# Mutating a minibinder against the acetyltransferase YpeA

A lone histidine was the only aromatic residue at this site on YpeA, a bacterial acetyltransferase. The rest of the site was a largely helical mix of small, aliphatic and polar residues.

Target sequence: MKIRPFQPADEAGVIALWQACGLTRPWNDPHRDIQRKLGEQPELFLVATGADGALLGSAMVGFDGHRGWVYYLAVSPDHRRMAIGRALMHEAERLLTERGCPKINLLVRSSNAEVVAFYRRLGYTQDDVISLGRRLIHDT

Starting binder, 63 residues: MKELVREAFEGFKAYIEKEGATKRQIKLVSSLFSRAMRANIKANGNDPDAIKLLDEKVAKLLE

Folding the sequences together gives this model.
């Protein structure tokens, strides 16, 4: 398994994986999300590939100068699924630490207990905050 | 779960059609989509009607 930056040839597989994992919403165009990310720290947009080059997962990583963020963590169904997710997060942590990032934030739907448990096994804890958002651009 | 399958598949299909993907590309990424969606359905109640809908949609796309 190899973890590397996203390449344009990966896009179809990455979007397929995101759609199938329920990570996209009707008001969010994943192609536009990728295009925006390619303009902002594209080297932190990660994919995991198998020995034959097959797409195994993705993680969209960013450092905003204060905190690191991980979006679009998606893993192909495989008997090694937990190991692939762990490897992607470990690489995200390494790259962000290298940049002087002191903490990673991420958001998980409160109903997704399996994903919460995955992050807790990696040492992530829930912050005592409320997440608030406002849509600025409508992709659709 | 059937509604999630419809929404996810229509987004996937729309992207493929917009990109003008070759037949070989469609087959490859449809396999990935189908496996990931099946795993998602199994993790969320394993609804047999959702599996059937997924299989029908993917088969039609690949015809």

No experiment stood behind any structure or binding outcome described here; all were predictions. A script chose the mutations, and each design was built on the running best and compared with it. The starting binder could not be placed on the target with confidence.

## 1. A39V + N40G

Binder Ala39 and Asn40, neighbours in helix 2 with no reliably known contacts, became valine and glycine. Given A39V + N40G, predicted binding to the target dropped.

The variant had no dependable pose either, so contacts could not explain the result. Branched valine and flexible glycine both suit a helix poorly and may have weakened this one. The starting binder remained the running best.

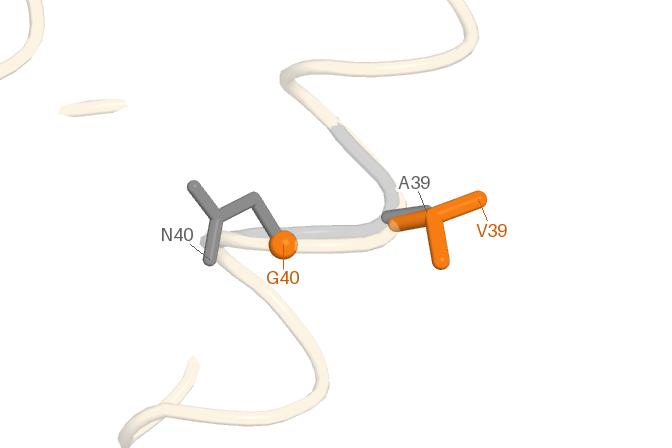
A39V + N40G, with the old binder laid onto the new pose, old side chains gray and new ones orange; target residues, blue in close-ups, were too distant to draw. Here and below, any dashes link polar atoms that lie close in one sampled model; a bond that most other predictions lack is treated as absent in the text.

## 2. L32Q + M37Q

Glutamine replaced binder Leu32 and Met37, hydrophobic residues of helix 2 whose target partners were likewise undefined. The L32Q + M37Q variant seemed, by prediction, to bind less strongly than the running best.

Again no trustworthy pose emerged. The loss of nonpolar surface was a plausible cause, though neither position could be singled out. Both mutations were discarded.

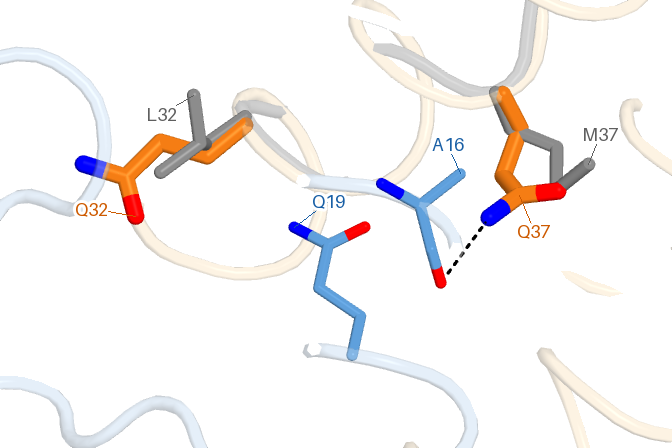
L32Q + M37Q near target Ala16 and Gln19, with the old binder laid onto the new pose.

## 3. N40R

Binder Asn40, still without an assignable contact, became arginine. With N40R in the binder, its computed affinity rose.

The complex now had a well-defined pose, in which Arg40 hydrogen-bonded to the backbone of target Ala20 and rested against target Cys21. Those residues lay at the end of a helix, where backbone carbonyls often lack partners. Arginine probably supplied a hydrogen-bond donor with the reach that asparagine lacked. N40R was carried forward.

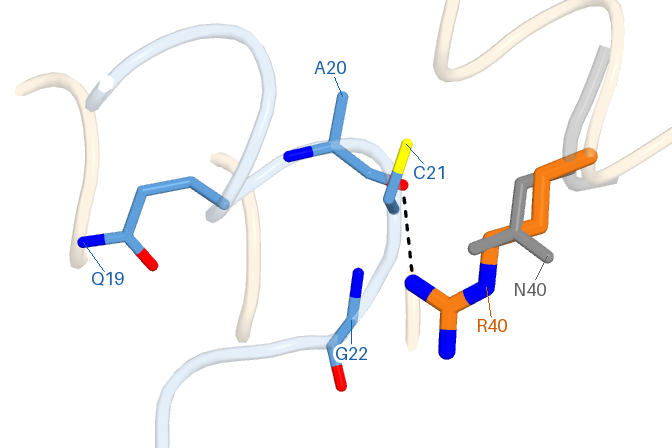
N40R beside target Gln19, Ala20, Cys21 and Gly22.

## 4. V29A

Binder Val29, in helix 2, lay against target Ala12 and was changed to alanine. The V29A mutant looked like an improvement in predicted binding.

Ala29 still touched Ala12. Elsewhere, binder Tyr15 and Glu19 came to rest on target His31, while Tyr15 lost a hydrogen bond to target Glu11 and binder Arg40 lost its packing with target Cys21. The smaller side chain may have let the helices settle more closely, and alanine also favors helix formation. V29A joined N40R in the running best.

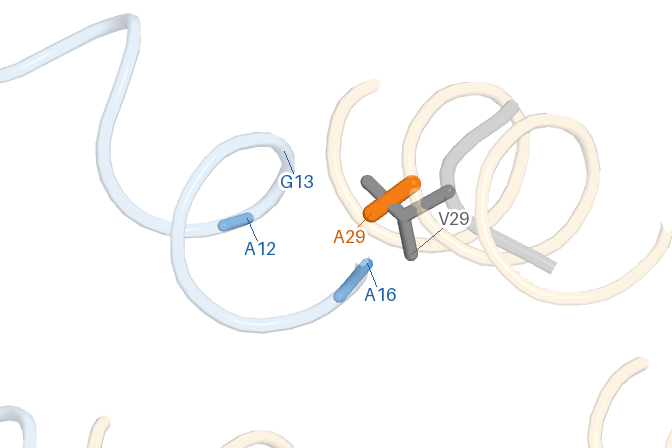
V29A opposite target Ala12, Gly13 and Ala16.

## 5. F33N

Binder Phe33, in helix 2, covered target Ala16, Gln19 and Ala20 before it became asparagine. Given F33N, modelled binding dropped sharply.

The binder could no longer be placed reliably. Alanines on a helix make a low, nonpolar surface that a broad ring can shield from water, and a short polar amide was presumably unable to do that job. Phe33 stayed.

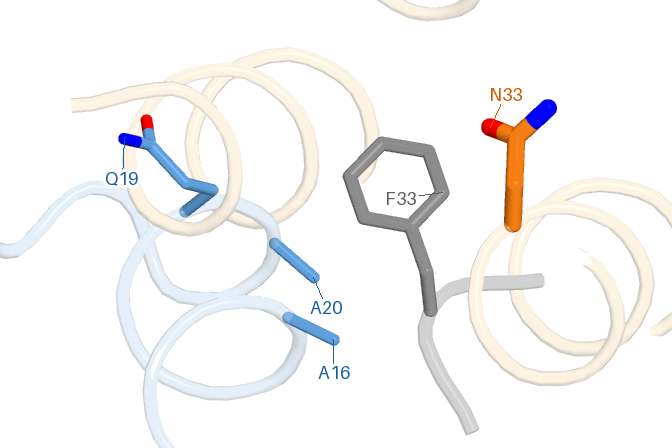
F33N with target Ala16, Gln19 and Ala20, the variant laid onto the earlier design's pose.

## 6. F12N

Asparagine next replaced binder Phe12, which reached from helix 1 to target Ala16 and Gln19. The F12N variant was predicted to bind far less strongly than the running best.

Its position on the target became uncertain. Binder Phe12 and Phe33 had shared the same target partners, so the two rings likely formed one hydrophobic patch spanning both binder helices. The mutation was dropped.

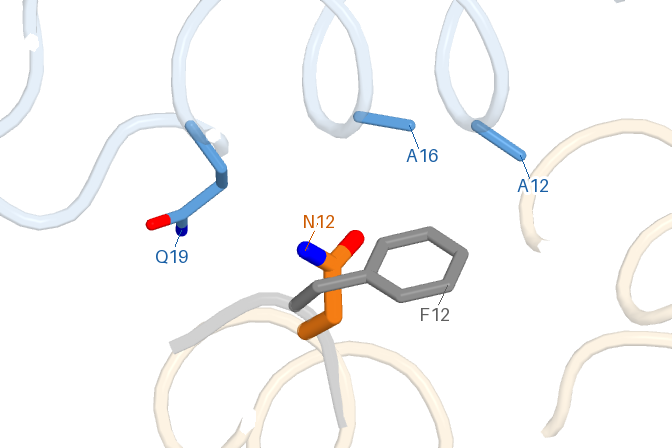
F12N near target Ala12, Ala16 and Gln19.

## 7. E19R + A29I

Binder Glu19, a loop residue that hydrogen-bonded to and leaned on target His31, became arginine. Binder Ala29, against target Ala12, became isoleucine. With E19R + A29I, the expected affinity fell steeply.

No convincing pose remained. Arginine removed a hydrogen-bond acceptor beside the histidine, and isoleucine added bulk where trimming valine had helped. Either could have caused the loss, and neither was kept.

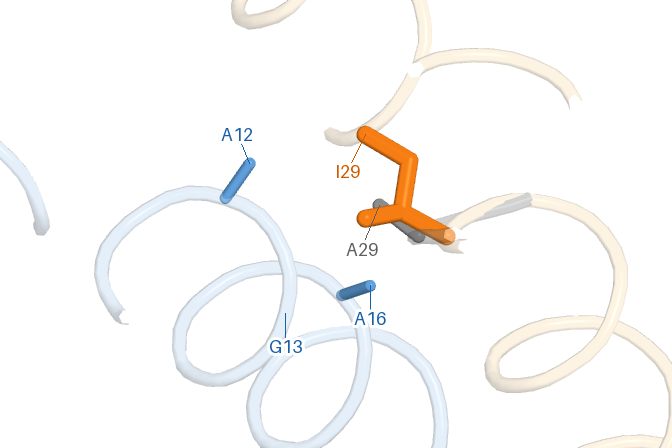
A29I opposite target Ala12, Gly13 and Ala16.

## 8. A29L + R40Y

Leucine replaced binder Ala29, next to target Ala12, and tyrosine replaced binder Arg40, the partner of the target's Ala20 backbone. In the prediction, the A29L + R40Y mutant looked like a large step backward.

New contacts could not be assigned with confidence. Crowding at position 29 and loss of the arginine's hydrogen bond were both reasonable explanations, but this pair could not separate them. The running best was unchanged.

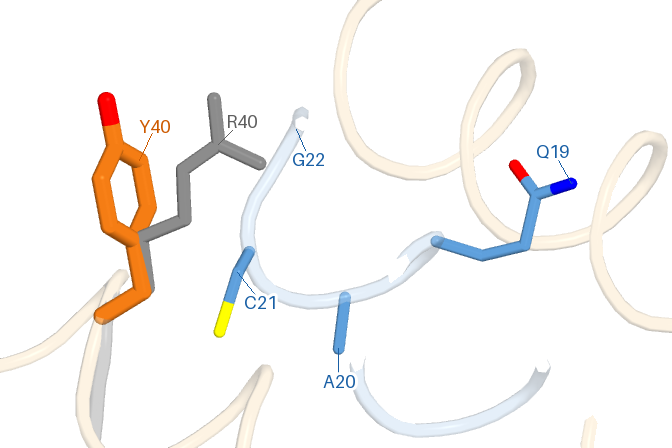
R40Y with target Gln19, Ala20, Cys21 and Gly22, the variant laid onto the earlier design's pose.

## 9. R40I

Binder Arg40, hydrogen-bonded to the backbone of target Ala20, was now changed on its own to isoleucine. Given R40I, computed binding dropped heavily.

The defined pose disappeared. An isoleucine side chain cannot donate a hydrogen bond, so this result supported the inference from N40R that the end of the target helix suited a long, flexible donor. Arg40 was retained.

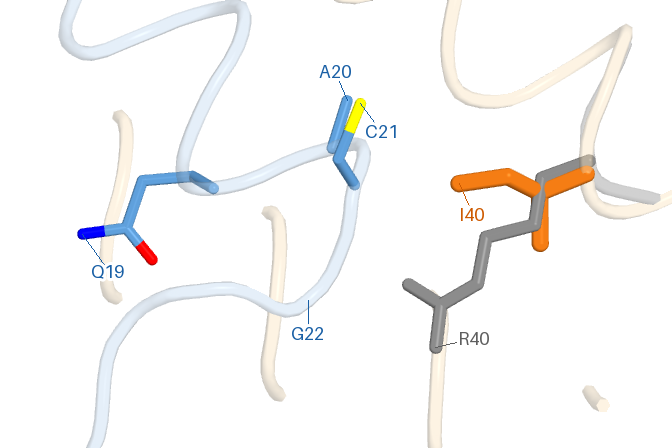
R40I with target Gln19, Ala20, Cys21 and Gly22, the variant laid onto the earlier design's pose.

## 10. E19K + L32Q

Binder Glu19, the partner of target His31, became lysine. Binder Leu32, which lay over target Gly13 and Leu55, became glutamine. The E19K + L32Q variant seemed, as modelled, to bind much less strongly than the running best.

Yet Lys19 formed a salt bridge with target Glu11, and Gln32 touched target Gly13, Ala16 and Leu55 while hydrogen-bonding to the Leu55 backbone. Hydrogen bonds also appeared from the binder's Gly11 backbone to target Gln19 and from binder Tyr15 to target Glu11, although binder Ala36 left target Pro77.

These contacts did not readily explain so large a loss. Perhaps the new polar bonds failed to repay the cost of burying an amide and giving up the glutamate's hold on His31. Both mutations were set aside.

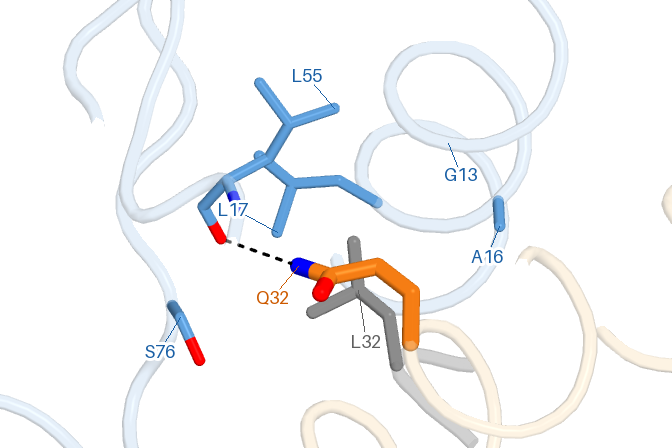
L32Q among target Gly13, Ala16, Leu17, Leu55 and Ser76.

## 11. G11M

Binder Gly11, in helix 1, only grazed target Gln19 and was changed to methionine. With G11M in the binder, its predicted affinity fell a long way.

Met11 reached target Pro26, a new contact that by itself did not account for the outcome. The long side chain may have disturbed how helix 1 sat on the target. Gly11 stayed.

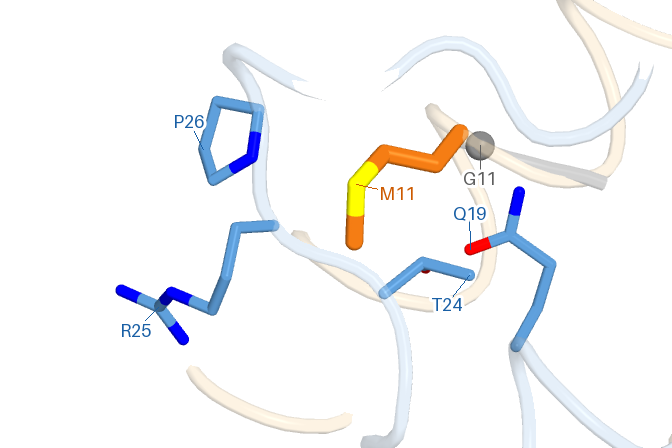
G11M near target Gln19, Thr24, Arg25 and Pro26.

## 12. A36E

Binder Ala36, in helix 2, sat against target Pro77 and became glutamate. The A36E mutant looked like a major setback for computed binding.

No reliable pose was found. A larger, charged group probably fitted badly where a methyl had met the proline ring, since taking a carboxylate out of water is costly. The mutation was rejected.

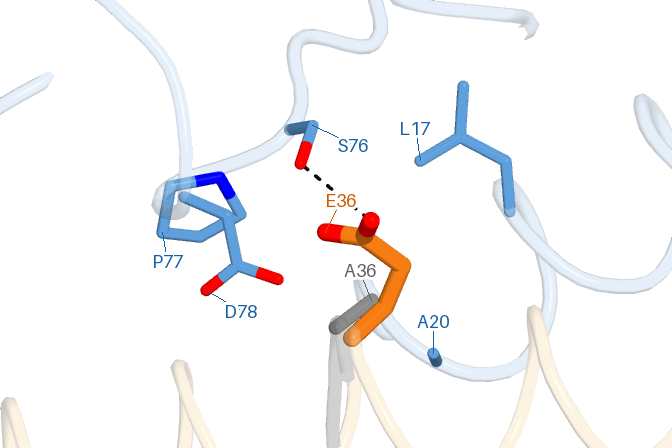
A36E among target Leu17, Ala20, Ser76, Pro77 and Asp78.

## 13. L28D + A43Q

Binder Leu28 and Ala43, both in helix 2 and neither in lasting contact with the target, became aspartate and glutamine. Given L28D + A43Q, predicted binding rose.

Asp28 made no consistent contact, and Gln43 only brushed target Arg81, so the interface offered little explanation. Polar residues may simply have suited these peripheral positions. Both mutations were carried forward, with their separate contributions unknown.

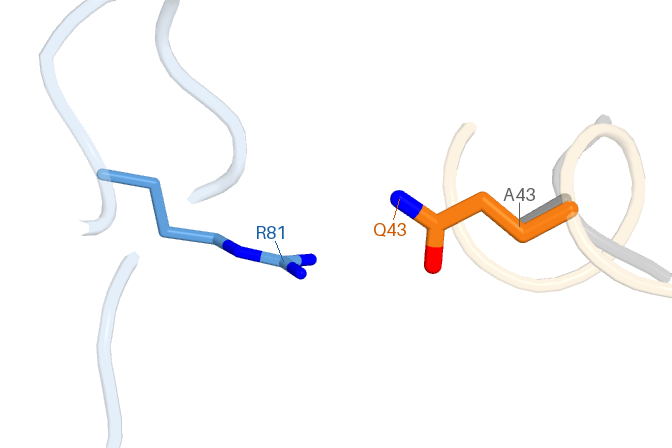
A43Q beside target Arg81.

## 14. E19I

Binder Glu19, which in the running best rested on target His31, became isoleucine. The E19I variant was expected to bind less strongly than the running best.

Ile19 touched target Glu11 and His31, and the binder shifted. Binder Phe12 gained contact with target Ile15, while binder Phe33 lost target Gln19. Binder Tyr15 left target Glu11 and Ala12 to meet target Pro30 and hydrogen-bond to target Asp29. The shift may have traded central packing for less useful contacts at the edge. Glu19 was kept.

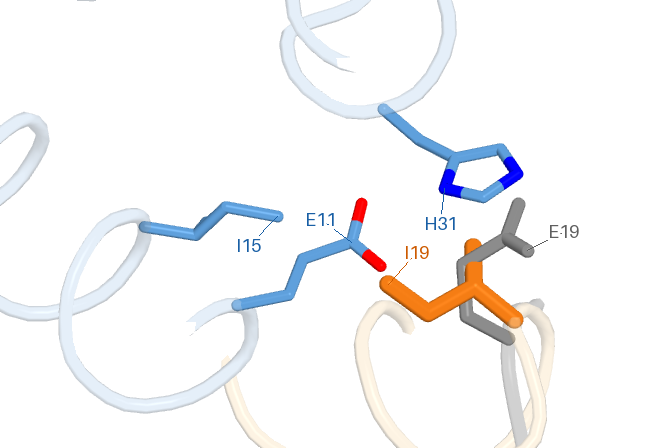
E19I with target Glu11, Ile15 and His31.

## 15. L32Q + M37Q

The mutations of design 2 were applied to the current running best. Here binder Leu32 lay against target Gly13, Leu17 and Leu55, and binder Met37 against target Ala20. With L32Q + M37Q, the modelled affinity fell markedly.

The binder lost its clear placement. Both side chains had faced nonpolar partners, which likely suited glutamine poorly. Every design containing L32Q lost ground, but each included another mutation, so its own effect was never isolated. The pair was discarded.

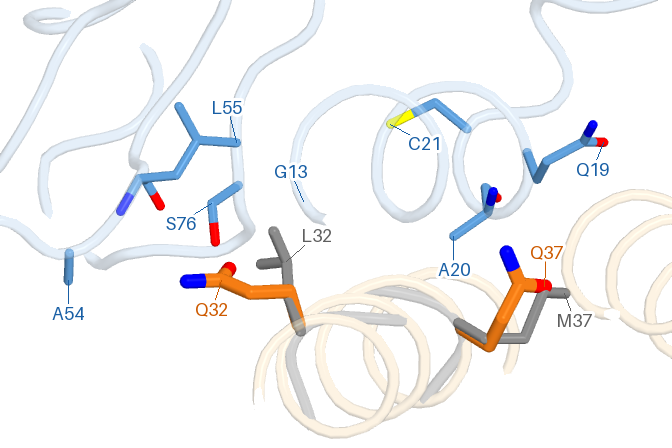
L32Q + M37Q with target residues including Gly13, Ala20 and Leu55, the variant laid onto the earlier design's pose.

## 16. L4E + F12Y

In binder helix 1, Leu4, which had no persistent target contact, became glutamate, and Phe12, against target Ala16 and Gln19, became tyrosine. The L4E + F12Y mutant looked like a gain in predicted binding.

Glu4 stayed out of the interface, and Tyr12 kept the same partners as phenylalanine, so the contacts did not explain the gain. Unlike asparagine, tyrosine preserved the ring, which was probably why it was tolerated. Neither mutation could be credited alone, and both were kept.

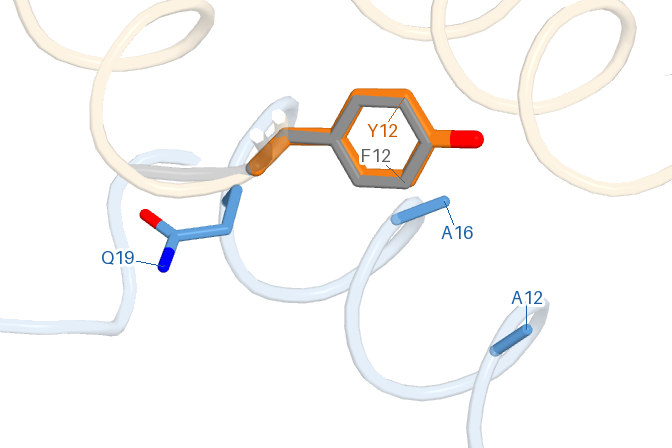
F12Y near target Ala12, Ala16 and Gln19.

## The final design

Design 16 was the best overall. It carried L4E + F12Y + L28D + V29A + N40R + A43Q, had a confidently modelled interface, and was predicted to bind far better than the starting binder.

Final sequence: MKEEVREAFEGYKAYIEKEGATKRQIKDASSLFSRAMRARIKQNGNDPDAIKLLDEKVAKLLE

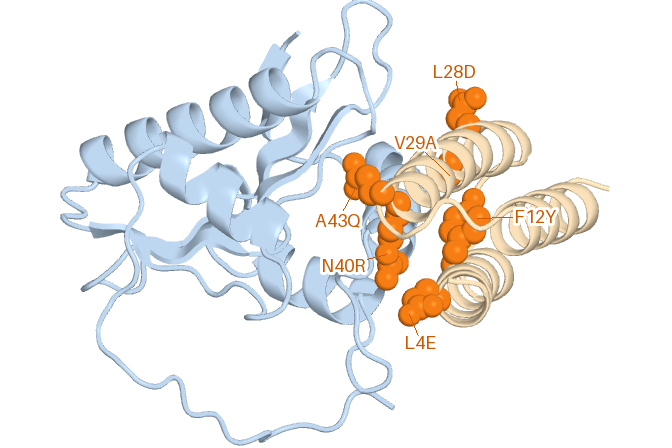
The whole final complex, with the target pale blue, the binder pale orange and the side chains that differed from the start as orange spheres.

## What this target wanted from a binder

The predictions favored aromatic rings at binder positions 12 and 33, together covering target Ala16, Gln19 and Ala20, and arginine at position 40 to reach the Ala20 backbone. They favored small residues nearby: alanine at 29 against target Ala12, alanine at 36 against target Pro77, and glycine over methionine at 11. Hydrophobic binder Leu32 and Met37 extended the nonpolar patch, though their support came only from paired mutations.

At the rim, glutamate was the preferred residue among those tried at binder position 19, beside target His31. Binder Tyr15 lay across target Glu11, Ala12, Ile15 and His31, binder Lys18 formed a salt bridge with target Asp29, binder Arg35 hydrogen-bonded to target Ser76, and binder Ala39 touched target Pro77. None of these four was tested alone.

The predictions disfavored polar or charged replacements within the nonpolar patch, extra bulk at the small positions, and removal of the arginine. Polar substitutions were accepted at binder positions 4, 28 and 43, outside the main contact surface.